Substitutions in a nanobody against a Clostridium DUF1659 protein

Our target is a DUF1659 domain-containing protein from Clostridium: MAVTSNINKRQLSLNYATLNSKGKQINKSINFKNIDTAASLDNIYYIGNEISKLLSVTISNIATVDNSTITA

We start from this nanobody, numbered sequentially rather than by an antibody scheme: QVQLQESGGGLVQAGGSLRLSCAASGSISSLNIMGWYRQAPGKEREFVAAIIFGTELEYRDSVKGRFTISRDNAKNTVYLQMNSLKPEDTAVYYCAALKILGRGPAVYWGQGTQVTVSS

In silico complex, binder last:
């Protein structure tokens, strides 16, 4: 009998630095809920980078926030 | 399938103002980003401003303080208020929308509206 774990909810977080209207560097986090839990990490990384290009921002990191269901 | 319709372009003197509108229709309930891009003759299309739905606004550095992006959720319309216009702002302005799909982003474009700033 094995205990298993399945991701049932996934969020994408993009963390980046940008400049405000006065030229000062500020840090921002953009979060996208309801990311397809079947999406590979390669696809998620691709999505994050495509968004960074579209918004002309430099990503500090790309992260997921996952909720998992544990069953026996 | 998302359709985007821009309006509000035209001819204006330097220092003047224009307000662009972009109305979104179709499968719009899951859009993540709407924004504005521009392309001057002989140049590549460049980012101007975007709304990341629910949280954030982003602007190209050269328009910060002069342009303001906003959204009317009831009409599914995004606006670009352009103040203190300069001749270098002359371009075709395109509305864009982004939807995140399981395999990647889907990006939709409007047909563009001409903005001409005379000196």
């Amino acid at each position: 009998m094995a205990v298993t774990s399945n991701i049932n909810k996934r969020q994408l977080s993009l963390n980046y630095a940008t400049l405000n209207s006065k030229g000062k560097q500020i840090n921002k986090s953009i979060n996208f809920k309801n990311i397809d839990t079947a999406a590979s990490l390669d696809n998620i990384y691709y999505i994050g980078n495509e968004i960074s290009k579209l918004l002309s921002v430099t990503i500090s990191n790309i992260a997921t926030v996952d909720n998992s269901t544990i069953t026996a | 399938q998302v359709q985007l319709q821009e309006s509000g372009g035209g001819l204006v003197q330097a220092g003047g103002s224009l307000r662009l509108s972009c109305a979104a229709s179709g499968s719009i309930s899951s859009l993540n980003i709407m924004g504005w891009y521009r392309q001057a003759p002989g140049k590549e299309r460049e980012f101007v401003a975007a709304i990341i739905f629910g949280t954030e606004l982003e602007y190209r550095d050269s328009v910060k303080g002069r342009f303001t992006i906003s959204r009317d959720n009831a009409k599914n319309t995004v606006y670009l208020q352009m103040n203190s216009l300069k001749p270098e702002d002359t371009a075709v302005y395109y509305c864009a929308a982004l939807k995140i799909l399981g395999r990647g982003p889907a990006v939709y474009w409007g047909q563009g509206t001409q903005v001409t700033v005379s000196s």

Every structure and every change in binding that I describe is computed, not measured.

1. The I100Y mutant should, by prediction, bind the target less avidly than the starting design, our template. In the template, I100 of the nanobody's CDR3 loop rests against the target's F32, I47 and I51, all hydrophobic. With tyrosine there, the complex cannot be modelled reliably, so we have no new contacts to read. My inference is that a large ring with a polar tip suits this oily spot less well than isoleucine does. We keep I100.

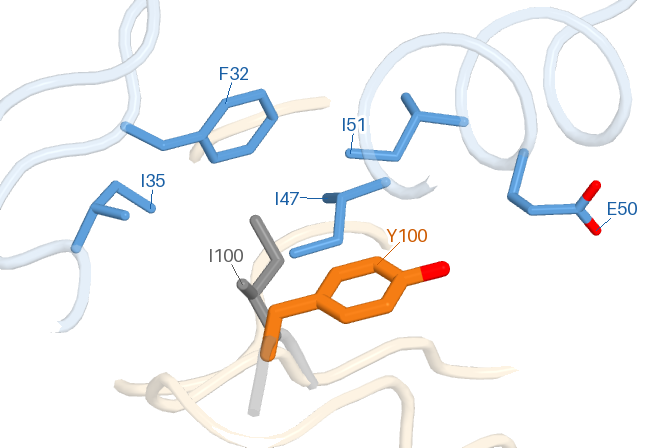
I100Y is laid onto the template's pose near target F32, I47 and I51, with the old side chain gray, the new one orange and the target's residues blue. Only one of the repeated predictions is pictured each time, with dashes for its possible hydrogen bonds; the description keeps to bonds found in a majority of the models.

2. The substitution set I33W/I100F is predicted to underperform the template by a wide margin. The binder's I33, in CDR1, lies against target F32 and L55, so both isoleucines being replaced lean on the same target ring. The variant yields no trustworthy pose. Two aromatic side chains may crowd the space around that ring, but we cannot divide the blame between them. Neither is kept.

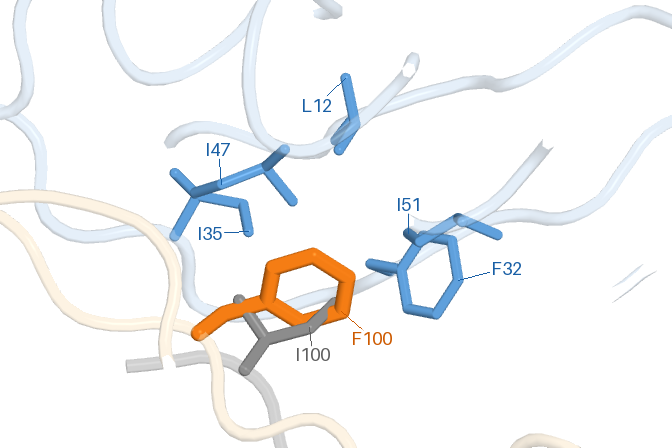
The I100F substitution is shown with target L12, F32, I35, I47 and I51.

3. Relative to the template, G102S is expected to bind far better. The CDR3 glycine only grazes target D36, A39, N43 and I47. Serine settles against D36, in a target loop, and its backbone makes a hydrogen bond to N43, in a helix. A small polar side chain suits these polar neighbours, and giving up a glycine may also steady CDR3. This variant becomes the template.

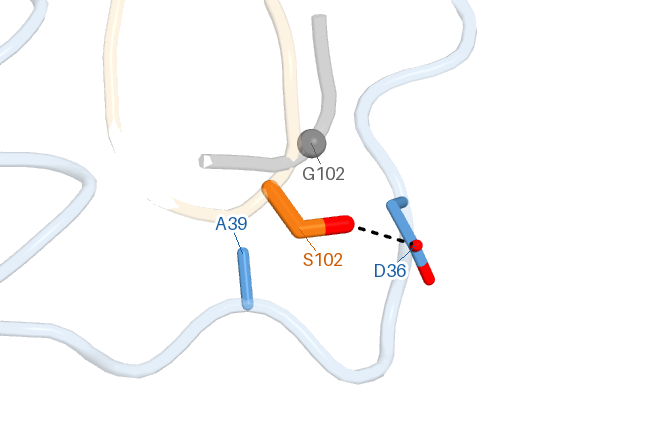
Here G102S appears beside target D36 and A39.

4. The R103L mutant should bind the target about as the template does, according to the model. The arginine, next along CDR3, makes only glancing contact with target N43 and Y46, and leucine does the same. Trading a positive charge for a hydrocarbon seems to matter little when neither side chain really engages the target. The template keeps R103.

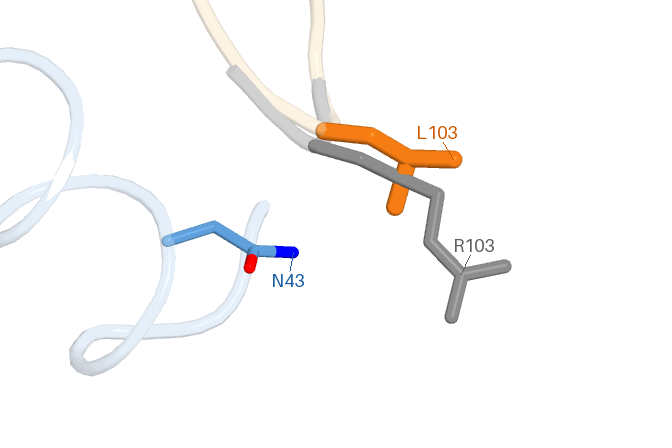
R103L is shown with target N43.

5. The substitution G104W is computed to fall far short of the template. This CDR3 glycine brushes target Y46 and I47, whereas tryptophan only brushes N43. Its neighbours shift too: the binder's R103 gains a contact with target A38, but I100 loses target I51, and S102 loses its backbone hydrogen bond to target N43. Perhaps the loop has no room for so large a ring, or needs a bend that glycine allows. Either way, a residue with little contact can still be costly to replace. G104 stays.

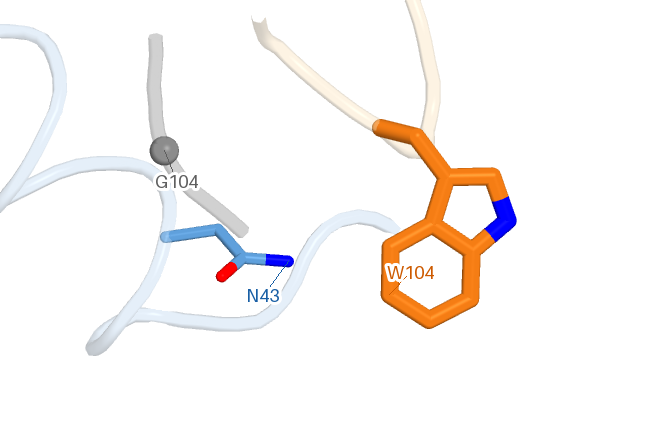
G104W is shown near target N43, with the old binder laid onto the new pose.

6. Relative to the template, I52L/G104W is predicted to bind much worse. The binder's I52, in CDR2, sits against target I30, F32 and L55, while G104 lies lightly by Y46 and I47. No dependable pose emerges for the variant. Because G104W alone already carries a large penalty, we learn little about whether leucine could stand in for isoleucine at 52. Both substitutions are dropped.

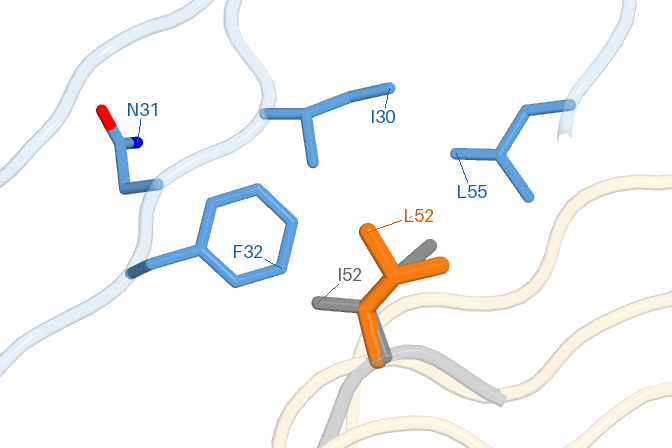
I52L is laid onto the template's pose among target I30, N31, F32 and L55.

7. The N32S/I33Y mutant is expected to bind the target less avidly than the template. In CDR1, the binder's N32 rests on target F32, which the shorter serine hardly reaches. Tyrosine at 33 retains the isoleucine's contacts with target F32 and L55. Elsewhere, the binder's V107 picks up target L54, but L98 loses that same residue and I52 loses target L55. The larger ring may be nudging its neighbours out of place, though the loss of asparagine could matter as much. The template is unchanged.

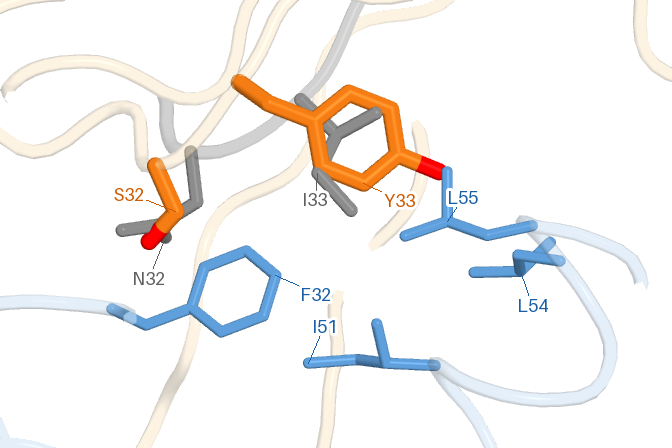
N32S and I33Y are shown with target F32, I51, L54 and L55.

8. The substitution T55L is predicted to underperform the template. This threonine, in the binder's CDR2, just reaches target N31, and the leucine that replaces it finds no lasting partner. So small a change in contact does not really explain the result. One possibility is that a hydrophobic side chain is left facing water where a small polar one sits more comfortably. We keep T55.

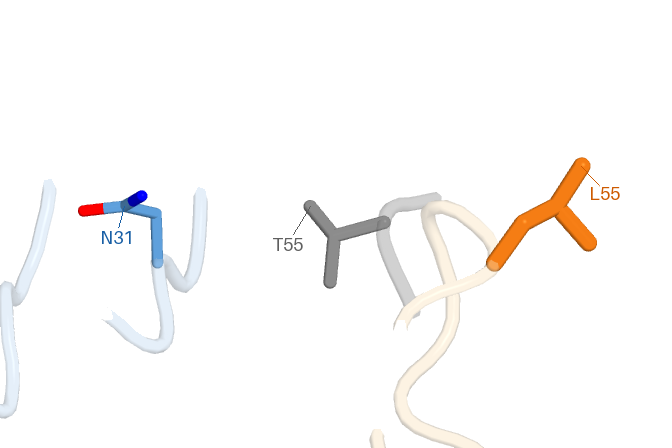
The binder's T55L appears next to target N31.

9. Relative to the template, R103M probably binds about the same, going by the prediction. Methionine is long and flexible like arginine but has no charge, and it skims target N43 and Y46 just as arginine does. Again the charge at this CDR3 position looks dispensable, with nothing gained by removing it. The template stands.

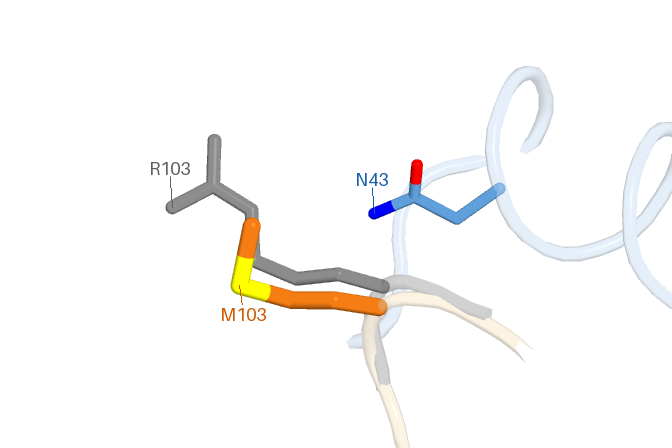
R103M is shown alongside target N43.

10. The R103V mutant should, in the model, bind the target much as the template does. Valine is short and branches close to the backbone, yet it shows the same faint contact with target N43 and Y46. With leucine, methionine and valine all level with arginine, I infer that the interface asks little of this side chain. We carry on with R103.

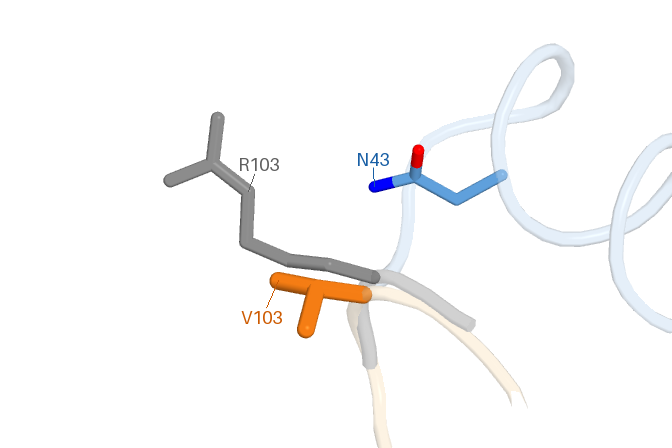
This view shows R103V with target N43.

11. The substitution set F53N/E58L is predicted to outperform the template. Both positions are in CDR2. The binder's F53 has no stable contact with the target, whereas asparagine hydrogen-bonds to the backbone of target N31 and lies against F32, both in a strand. At 58, the glutamate's hydrogen bond to target Y16 is given up, and leucine meets target L55 instead. An amide is a natural partner for an exposed strand backbone, and leucine extends the hydrophobic contact, so either could account for the gain. Both go forward in the new template.

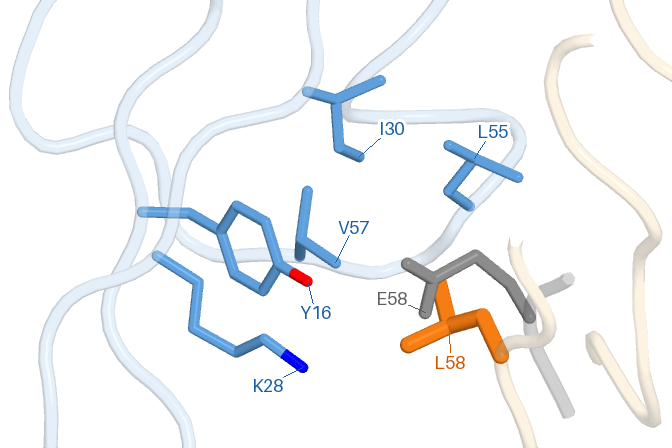
E58L is shown among target Y16, K28, I30, L55 and V57.

12. Relative to this template, N53D/R103D is expected to bind about the same. Aspartate at 53 stays against target F32, and its hydrogen bond goes to the backbone of target K33 instead of N31. At 103, aspartate is as loosely associated with target N43 and Y46 as arginine is, despite the reversed charge. One backbone hydrogen bond plausibly replaces the other, although the two substitutions could also be offsetting each other. We retain N53 and R103.

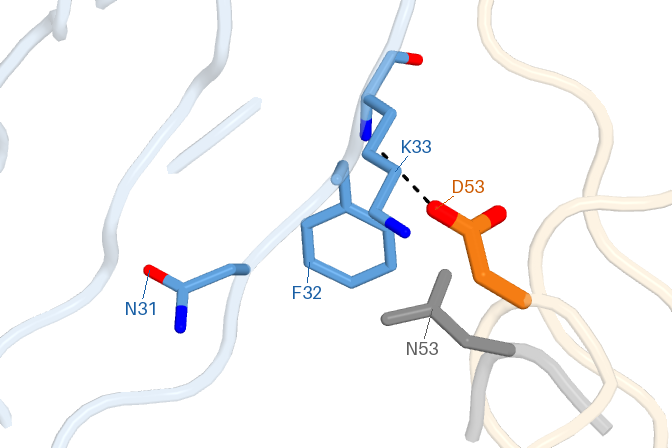
N53D is shown with target N31, F32 and K33.

13. The P105L mutant should bind the target about as well as the template, by prediction. The CDR3 proline lies along a target helix at Y46, I47 and E50, and leucine shifts that contact to E50 and I51. Meanwhile the binder's I33 and L98 both lose target I51, and I52 loses target L55. These losses do not readily explain an even outcome, though leucine may compensate by covering I51 itself. P105 remains.

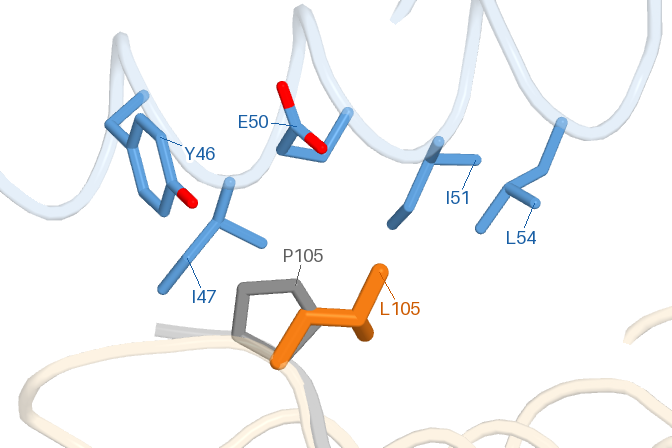
P105L appears with target Y46, I47, E50, I51 and L54.

14. The substitution set L58F/P105G is computed to underperform the template severely. At 58, phenylalanine meets target Y16 and I30 in place of L55. At 105, glycine gives up the proline's contacts with target Y46, I47 and E50, leaving only a light touch on I47, and the binder's I100 loses target I51. Glycine offers the helix no side chain and may loosen CDR3, which is a tempting explanation, but neither substitution is tested alone. We take neither forward.

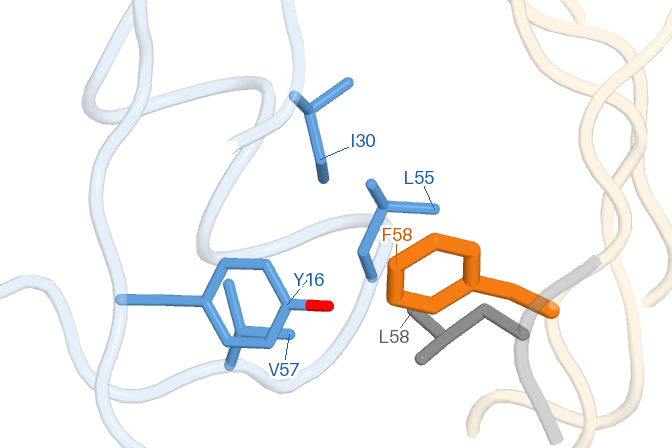
L58F is shown with target Y16, I30, L55 and V57.

15. Relative to the template, L101W/S102L is predicted to bind worse. At 101 in CDR3, tryptophan merely grazes target I47, as leucine does. At 102, leucine keeps the serine's contact with target D36 and adds A38 and A39, while over in CDR1 the binder's I33 loses target I51. So wider contact with the target loop does not guarantee a better design. Added bulk at either position may disturb the fit against the helix. L101 and S102 stay.

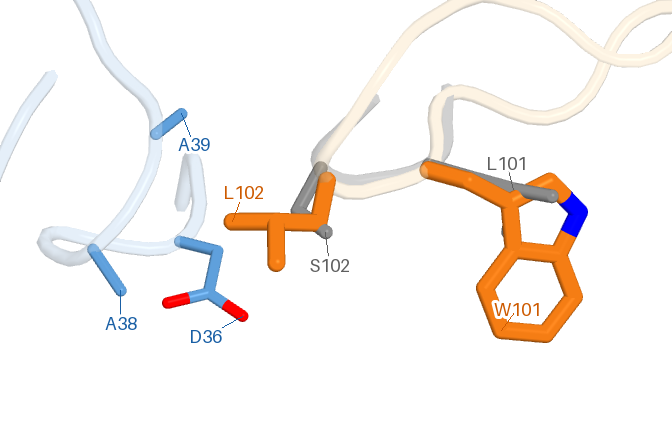
L101W and S102L are shown with target D36, A38 and A39.

16. The L98V mutant is expected to bind the target roughly as the template does. The CDR3 leucine reaches target I51 and L54, while the shorter valine only just meets L54. The binder also loses the contacts of I33 with target I51, P105 with Y46, and framework W109 with L54. You might expect a penalty from all that, and the contacts do not tell us why none appears. The template keeps L98.

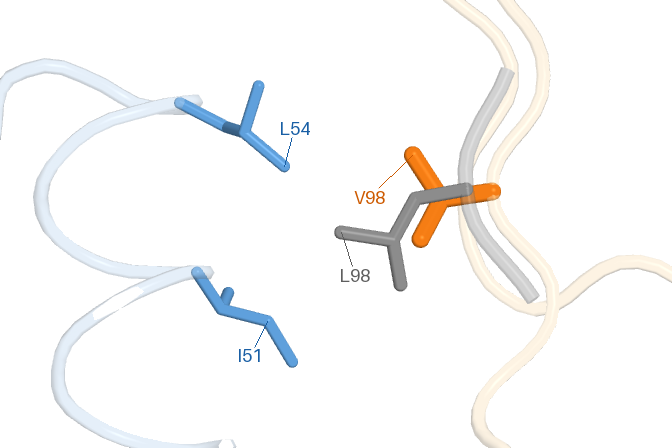
L98V appears beside target I51 and L54.

17. The substitution set N53L/I100H is predicted to fall far below the template. The binder's N53 lies on target F32 and hydrogen-bonds to the backbone of N31, a bond that a leucine side chain cannot make. I100 nestles among target F32, I35, I47 and I51, where histidine would bring a polar ring into hydrophobic surroundings. The variant cannot be placed on the target with confidence, so these are chemical inferences, and either substitution may contribute. Both are set aside.

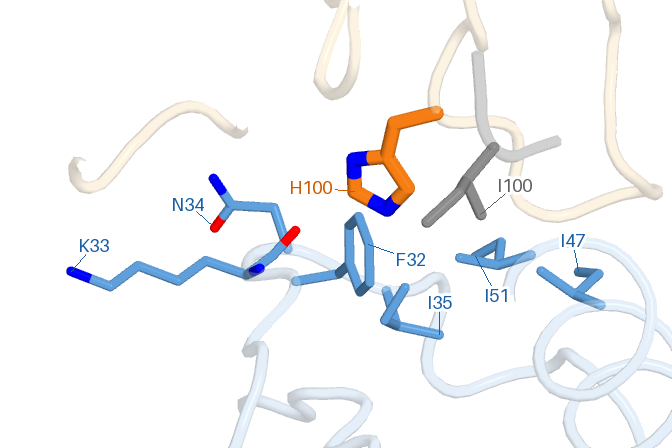
I100H is shown among target residues including F32, I35, I47 and I51.

18. Relative to the template, I52P/L98N is expected to bind far worse. In the template, I52 covers target I30, F32 and L55, and L98 covers I51 and L54. The variant gives no reliable pose to compare. Proline may distort the CDR2 backbone, and asparagine puts a polar amide where a hydrocarbon meets the helix, but we cannot separate their effects. The template does not change.

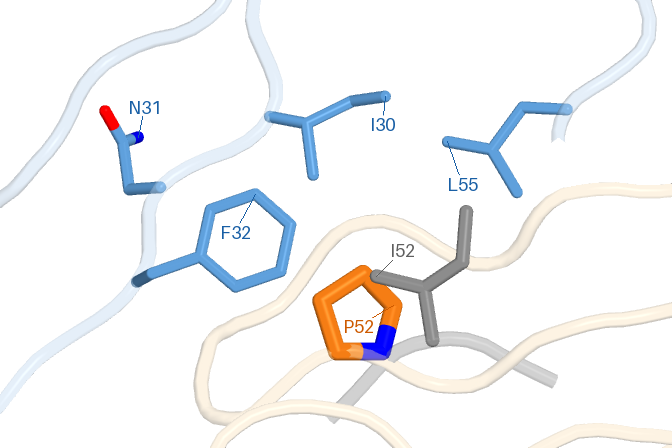
I52P is shown with target I30, N31, F32 and L55.

The best design of the series is therefore variant 11, which carries F53N/E58L/G102S. It is predicted to bind far better than the starting design, and its interface is modelled with moderate confidence.

Here is its sequence: QVQLQESGGGLVQAGGSLRLSCAASGSISSLNIMGWYRQAPGKEREFVAAIINGTELLYRDSVKGRFTISRDNAKNTVYLQMNSLKPEDTAVYYCAALKILSRGPAVYWGQGTQVTVSS

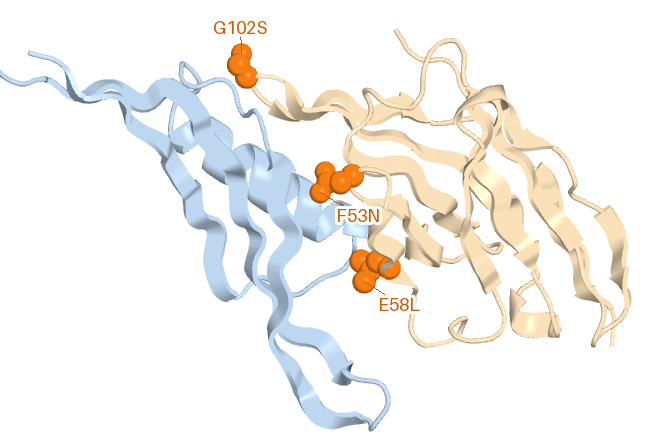
The whole final complex is shown with the target pale blue, the binder pale orange and the side chains that differ from the start as orange spheres.

So what does this target want from a binder? The predictions favor aliphatic side chains over the hydrophobic surface formed by the target's strand residues I30 and F32 and its helical I47, I51, L54 and L55. The binder's I33, I52, L58, L98 and I100 supply them, with N32 against target F32 and P105 along the helix. The framework contributes as well, though no variant tests it: Y37 and W109 meet target L54, Y37 also hydrogen-bonds to that residue's backbone, and F47 meets target L55.

Around that surface, the predictions favor small polar residues. Serine at binder position 102, against target D36, is the one gain traced to a single substitution, although its backbone hydrogen bond to target N43 is not seen in the final model. Asparagine at 53, bonded to the target's strand backbone, is favored together with leucine at 58, and aspartate at 53 comes out level in the one pairing tried. Position 103 accepts varied chemistry, and valine at 98 or leucine at 105 is tolerated without benefit.

The predictions disfavor tyrosine at 100, leucine at binder position 55 and, strongly, tryptophan at 104. With less certainty, because the substitutions come in pairs, they also warn against aromatic rings at 33 or 58, other rings at 100, serine at 32, proline at 52, leucine at 53, asparagine at 98, added bulk at 101 and 102, and glycine at 105. The favored binder keeps the centre of its interface aliphatic, keeps glycine at 104, and offers small polar side chains to the target's strand and loop.